Mutating a minibinder against the LigA domain of a dioxygenase

A phenylalanine next to a leucine, both on one helix, was the landmark of this binding site. The target was an extradiol ring-cleavage dioxygenase LigAB LigA subunit domain-containing protein from Gammaproteobacteria, and the design was an 81-residue minibinder. Structures and changes in binding alike were computed, with nothing measured at the bench.

Target sequence: MSTLSQFINDLATNLKLQQDFLDDPAATMQSYGLQSHEIDAVLAGDKVKVEQLTGHAVLPVTFIFPAK

Starting binder: HNHLINLEAVIEKIRSEREVRRFIRNVYEEAKRVFKGNARKVRAFMLLLAVLMEEHFRGVGNEKLVREVERVAREIERELQ

Folding the sequences together gives this model.
Amino acid sequence: MSTLSQFINDLATNLKLQQDFLDDPAATMQSYGLQSHEIDAVLAGDKVKVEQLTGHAVLPVTFIFPAK
Amino acid sequence: HNHLINLEAVIEKIRSEREVRRFIRNVYEEAKRVFKGNARKVRAFMLLLAVLMEEHFRGVGNEKLVREVERVAREIERELQ
């Protein structure tokens, strides 16, 4: 599972993380444990690379059918 | 109140293309205010929002809303250029 996928999901529900991201996105992503190439992709606005990092590496076919 | 506090709960209630557009546009205006117009930070936040929303609507099988998210995200990217 990609740390980037975990970060995005946590950002949606974690008020402290959202506030930290709004204050300093790079520092927040570093503290969360994202690697430099992941942080760079997000900050560069490279949606294709971000989707590759979340959709191909960590969200395989099993994520298409979430647990019931 | 901060419009960014529980994105999942708000996204779960979205049912139409108009609601998708309104929500993303509202977040965009708030992000511009919070980041004081820093385009790189706004772009980063809006990118993550788009990925989150596309994943949600794709997961529930609503391809129409996936396409609307993609459409609005492209509009915002052009505006940030």

That phenylalanine, target F21, and its neighbour L22 faced the binder's third helix. Each candidate was made by mutating the incumbent, the best binder so far, and was compared with it.

The first candidate, L47N/A50R, was predicted to bind far worse. In the third helix, binder L47 had rested against target G45, D46, K47 and V50, while A50 only grazed target K47. The variant had no reliable placement. Asparagine may have given up a useful nonpolar surface, or arginine may have repelled the target's lysine.

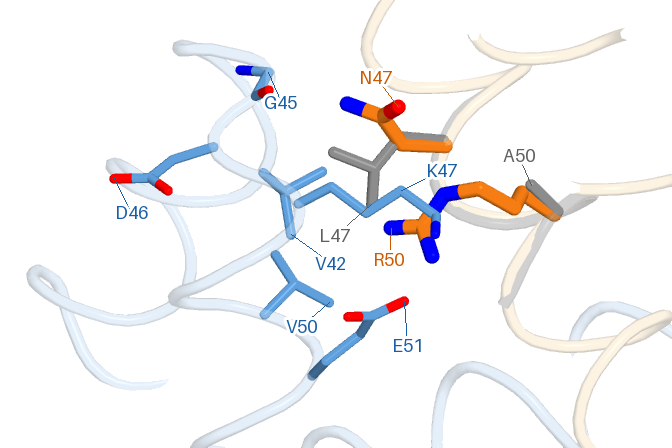
L47N/A50R laid onto the incumbent's pose, with old side chains gray, new ones orange, and target V42, G45, D46, K47, V50 and E51 blue. Each close-up shows one of several predicted models, with close polar atoms joined by dashes; the text follows the consensus of the predictions, so the two can differ.

R43Y/L48Y ranked far worse. On the same helix, binder R43 had touched target G45, and binder L48 had nestled among target F7, I8, F21 and V42. No dependable complex emerged. Tyrosine could have been too bulky for that hydrophobic pocket, though the pair alone could not separate the two mutations.

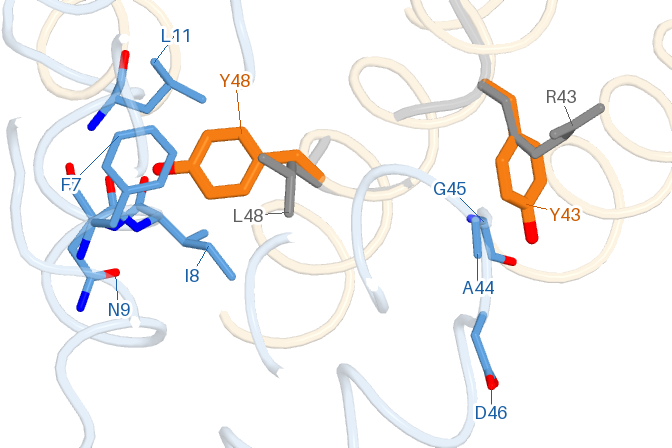
R43Y/L48Y laid onto the incumbent's pose, near target residues including F7, I8, L11 and G45.

With R43L/L52V, the modelled interaction became much weaker. Binder L52, further along the third helix, had covered target I8 and A12, and the variant's position was uncertain. Valine is shorter and favors helices less than leucine, but losing the binder's arginine beside target G45 could equally have mattered.

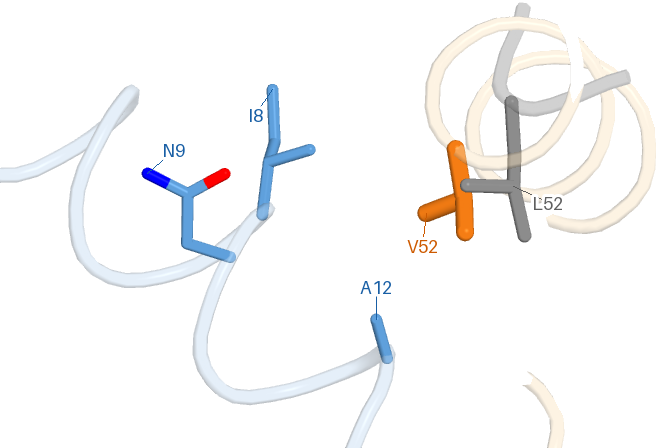
L52V beside target I8, N9 and A12.

R40K/E54L was predicted to be very harmful. Both sites lay in the third helix, where R40 had only brushed target L43, but E54 had formed a salt bridge with target K47 despite the like charge of target E51 nearby. No trustworthy arrangement remained. Because R40K conserved charge, the missing salt bridge was the likelier cause.

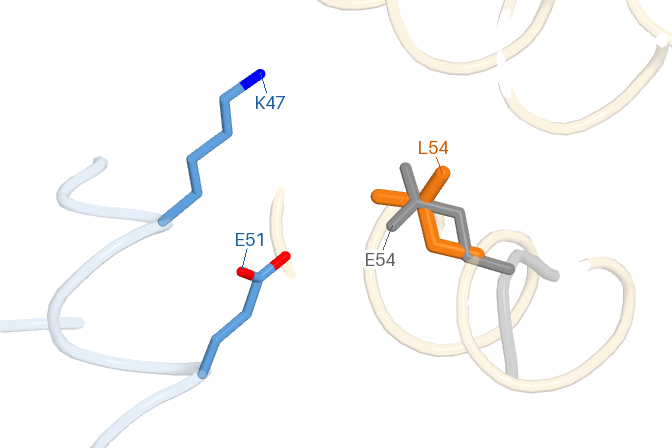
E54L beside target K47 and E51.

F45I/L47Y was much less likely to bind, by the model. Binder F45 had leaned from the third helix onto target F21 and L22, and the new contacts could not be established. Isoleucine removed an aromatic face there, while tyrosine added bulk near target G45 and V50. Either might have spoiled the fit.

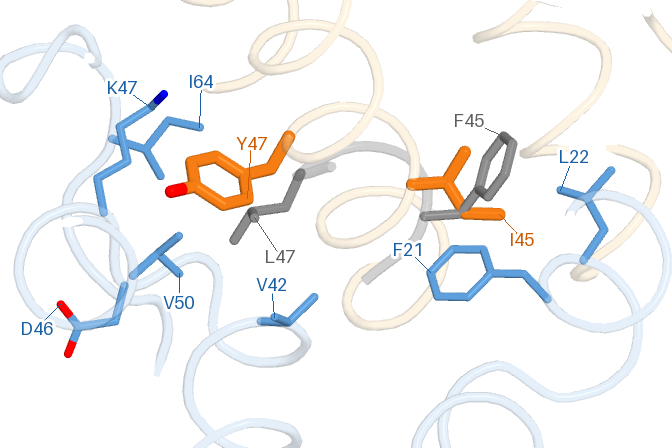
F45I/L47Y among target residues including F21, L22, K47 and V50.

L7I/E55G ranked worse. In the binder's first helix, I7 kept leucine's backbone hydrogen bond and packing with target A12. In the third, E55 had lacked a steady partner, and G55 merely skimmed target V58 and P60. Elsewhere, binder L4 lost its backbone hydrogen bond to target Q18. Glycine's flexibility may have loosened the helix, although its effect was not isolated.

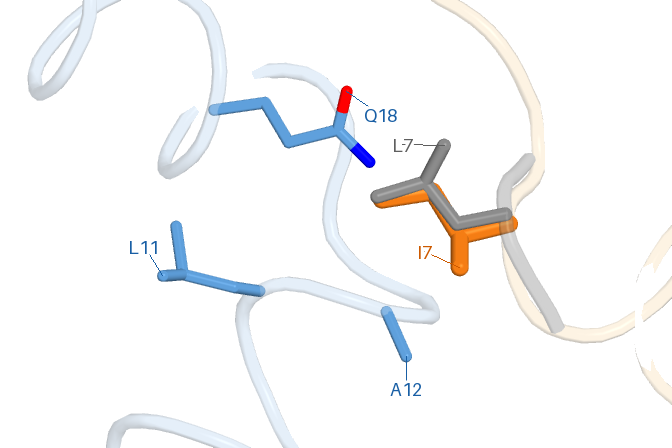
L7I beside target L11, A12 and Q18.

N6E/F35W was predicted to bind much worse. Binder N6, in the opening loop, had made glancing contact with target A12, T13 and Q18, while binder F35, in the second helix, had lain against target L22. The variant could not be placed with confidence. Tryptophan may have crowded that spot, or the loop may have tolerated a negative charge poorly.

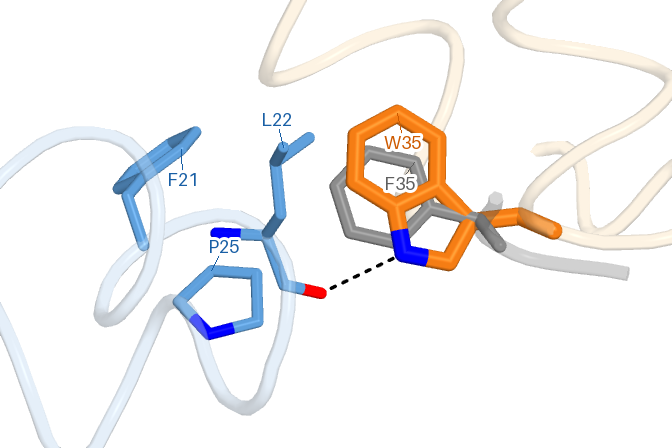
F35W beside target F21, L22 and P25.

L48Y alone made the modelled interaction far weaker. It left no convincing bound structure, so this mutation could do the damage without R43Y. The pocket lined by target F7, I8, F21 and V42 apparently suited leucine better than a large ring tipped with a hydroxyl, which is costly to bury without a hydrogen-bond partner.

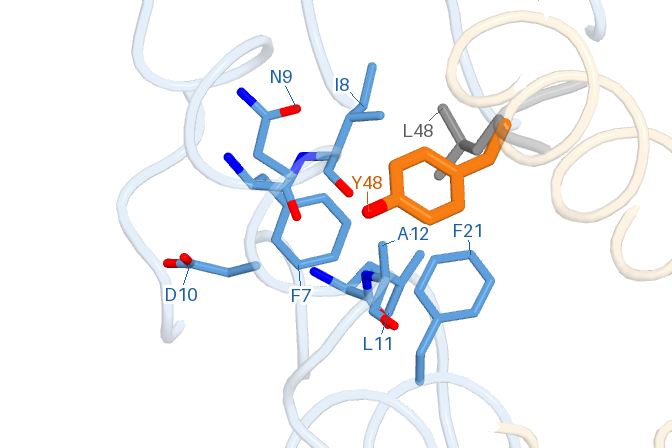
L48Y laid onto the incumbent's pose, with target F7 through A12 and F21.

E8K was predicted to be helpful and became the incumbent. In the binder's first helix, glutamate had rested on target T13. Lysine kept that contact and added a hydrogen bond to target N9, while binder K41 gained one to the backbone of target D23. Lysine's longer reach and ability to donate hydrogen bonds plausibly suited this polar edge.

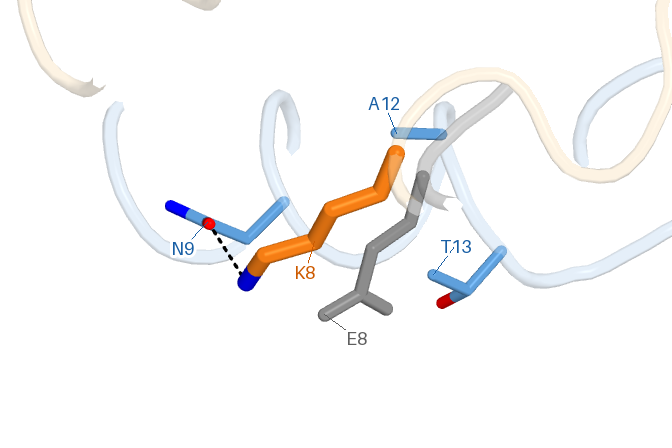
E8K beside target N9, A12 and T13.

K13S, made with E8K in place, ranked worse. Neither lysine nor serine at this first-helix position touched the target steadily. A hydrogen bond that binder E55 made to target T54 in the incumbent disappeared, but the local contacts did not explain the result.

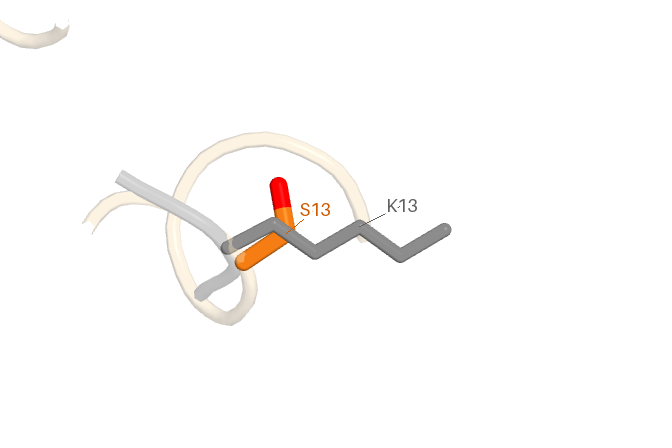
K13S, with no target residue close enough to be drawn.

N6R/F35L was predicted to be harmless, ranking about level, and was not carried forward. Binder R6 had no steady partner, and L35 kept target L22 while giving up the incumbent's contact with target F21. Binder L48 gained target L11, but binder K8 and V34 let go of target N9 and L22, respectively. An aromatic ring at binder position 35 thus seemed dispensable.

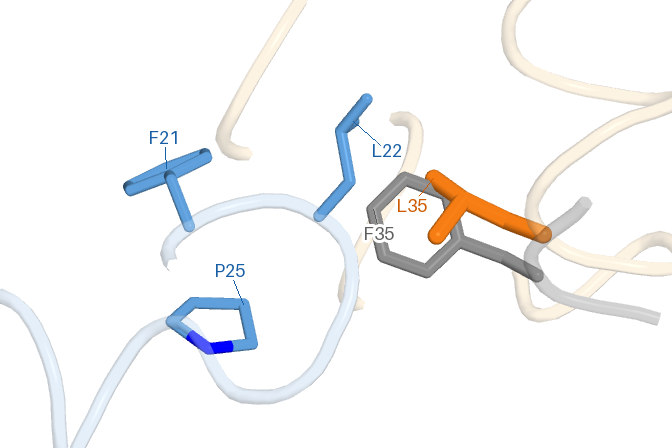
F35L beside target F21, L22 and P25.

E55I left the design far less likely to bind, by the model. Binder E55 had hydrogen-bonded to target T54, which an isoleucine side chain cannot do, and the variant found no settled position. Like the glycine tried earlier, isoleucine removed a charged, helix-friendly residue, so either property might have mattered.

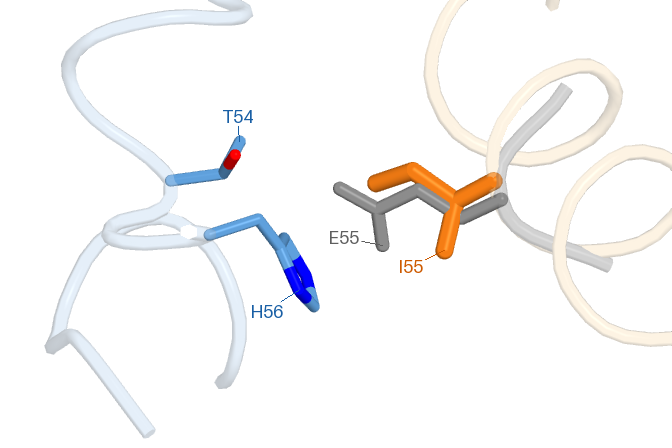
E55I beside target T54 and H56.

N6Q weakened the modelled interaction. Asparagine in the binder's loop had brushed target A12 and Q18, whereas glutamine brushed only A12, and the bond from binder E55 to target T54 was lost. Such faint local contacts did not explain why an extra methylene mattered.

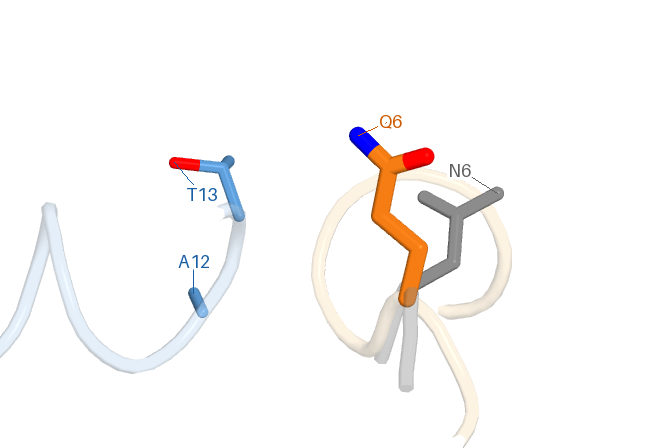
N6Q beside target A12 and T13.

N2Q/E54Y ranked far worse. Binder N2, in the opening loop, had lightly touched target L15, Q18, Q19 and L22, and the variant's contacts were unresolved. Tyrosine, like leucine before it, could not replace the charge pairing of binder E54 with target K47. That strengthened the case for glutamate, although neither mutation at that position was tested alone.

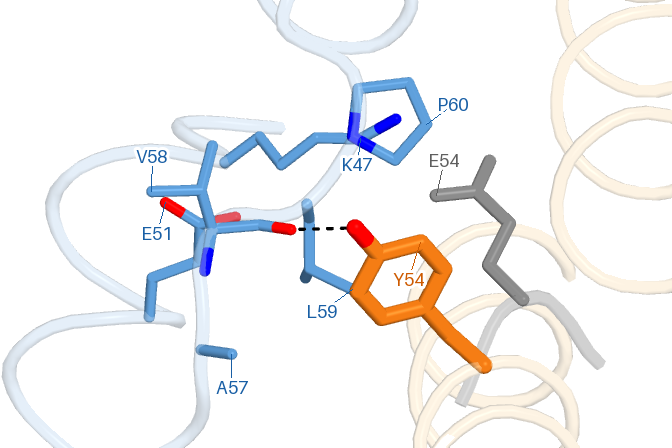
E54Y with target K47, E51 and A57 through P60.

I5G/L52F was predicted to bind far better and joined E8K in the incumbent. In the binder's loop, I5 had rested on target L15, whereas G5 made a backbone hydrogen bond to target Q18. Binder L52 had reached only target I8 in the previous incumbent, while F52 spread across I8, N9 and A12. Binder K8 traded its bond to target N9 for a backbone-to-backbone bond with target A12. Binder A44 shifted from target V42 to F21, binder L48 gained target L11, and binder L4 left target L22. Glycine may have let the loop settle, and the ring may have improved packing, but neither could be credited alone.

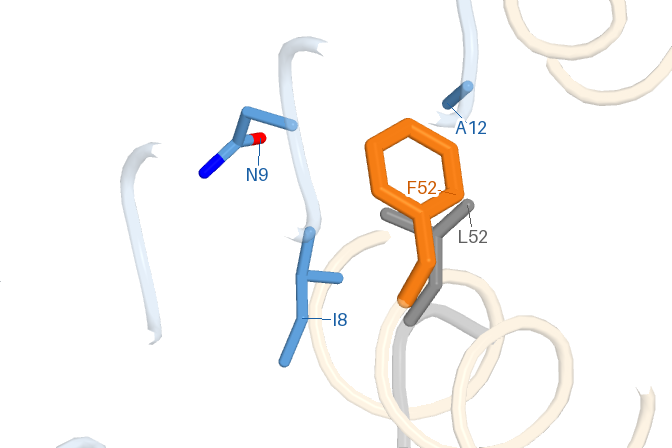
L52F beside target I8, N9 and A12.

F35A/K41N strengthened the modelled interaction, and both mutations were carried forward. Binder A35 still touched target L22. In the third helix, K41 had bonded to the backbone of target D23 and rested on target P25. N41 kept these contacts, and also lay against target L22 and bonded to its backbone. Binder A31 gained target L22 and binder V34 gained target Q19, while binder R43 left target G45. Together, the smaller side chains perhaps allowed a closer approach.

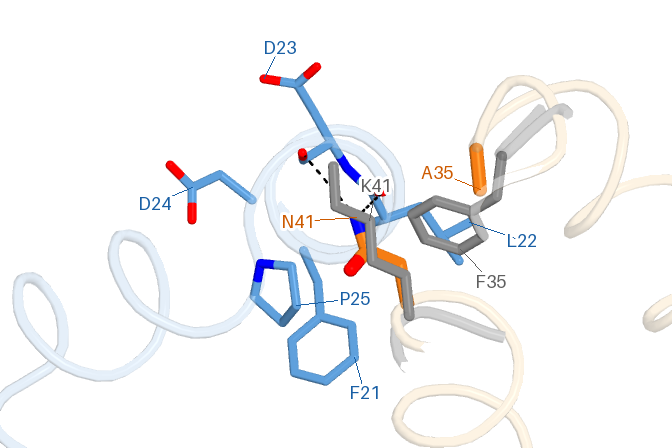
F35A/K41N beside target F21, L22, D23, D24 and P25.

N41K/F52A ranked about the same, so the incumbent stayed. Binder K41 held target D23 and P25 but not L22, binder A52 scarcely reached target I8, and binder V34 lost target Q19. The thinner contacts did not explain the level result. It suggested that neither binder N41 nor F52 was essential here, and that small size alone was a poor explanation for the earlier candidate containing L52V.

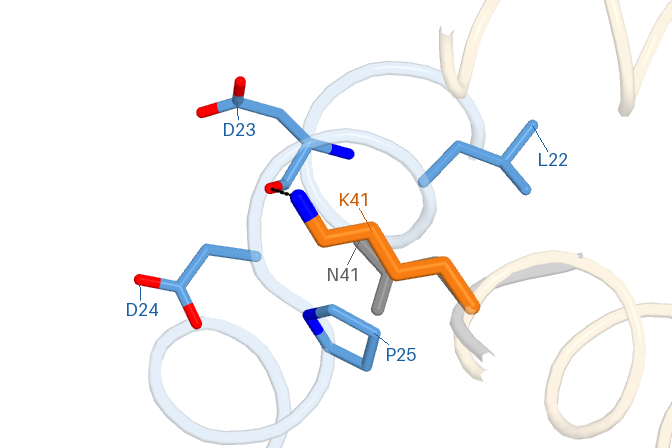
N41K beside target L22, D23, D24 and P25.

The best design overall carried I5G/E8K/F35A/K41N/L52F. It ranked far better than the start, and its interface was predicted with confidence.

Final binder: HNHLGNLKAVIEKIRSEREVRRFIRNVYEEAKRVAKGNARNVRAFMLLLAVFMEEHFRGVGNEKLVREVERVAREIERELQ

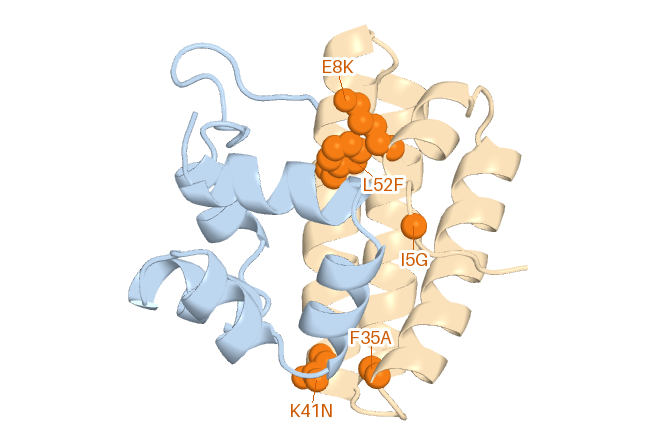
The whole final complex, with the target pale blue, the binder pale orange, and side chains that differ from the start as orange spheres.

The predictions favored a binder whose third helix presented a hydrophobic face: L48 in the pocket of target F7, I8, L11, F21 and V42, F45 against target F21 and L22, and L47 beside target G45 and K47. The evidence was firmest for binder L48, where tyrosine alone was predicted to be very harmful. They also favored glutamates at binder positions 54 and 55, the first paired with target K47 and the second hydrogen-bonded to target T54 or, in the final design, H56.

Around that core, the predictions favored lysine at binder position 8 and backbone hydrogen bonds from the start of the binder to target A12 and Q18. Binder G5 with F52, and A35 with N41, were favored as pairs, although positions 41 and 52 tolerated a joint change. The predictions argued against isoleucine at binder position 55 and, less certainly because the mutations came in pairs, against tryptophan at 35, isoleucine at 45, asparagine or tyrosine at 47, and an uncharged residue at 54. They also disfavored N6Q and K13S, so binder positions with little target contact were not automatically free to change.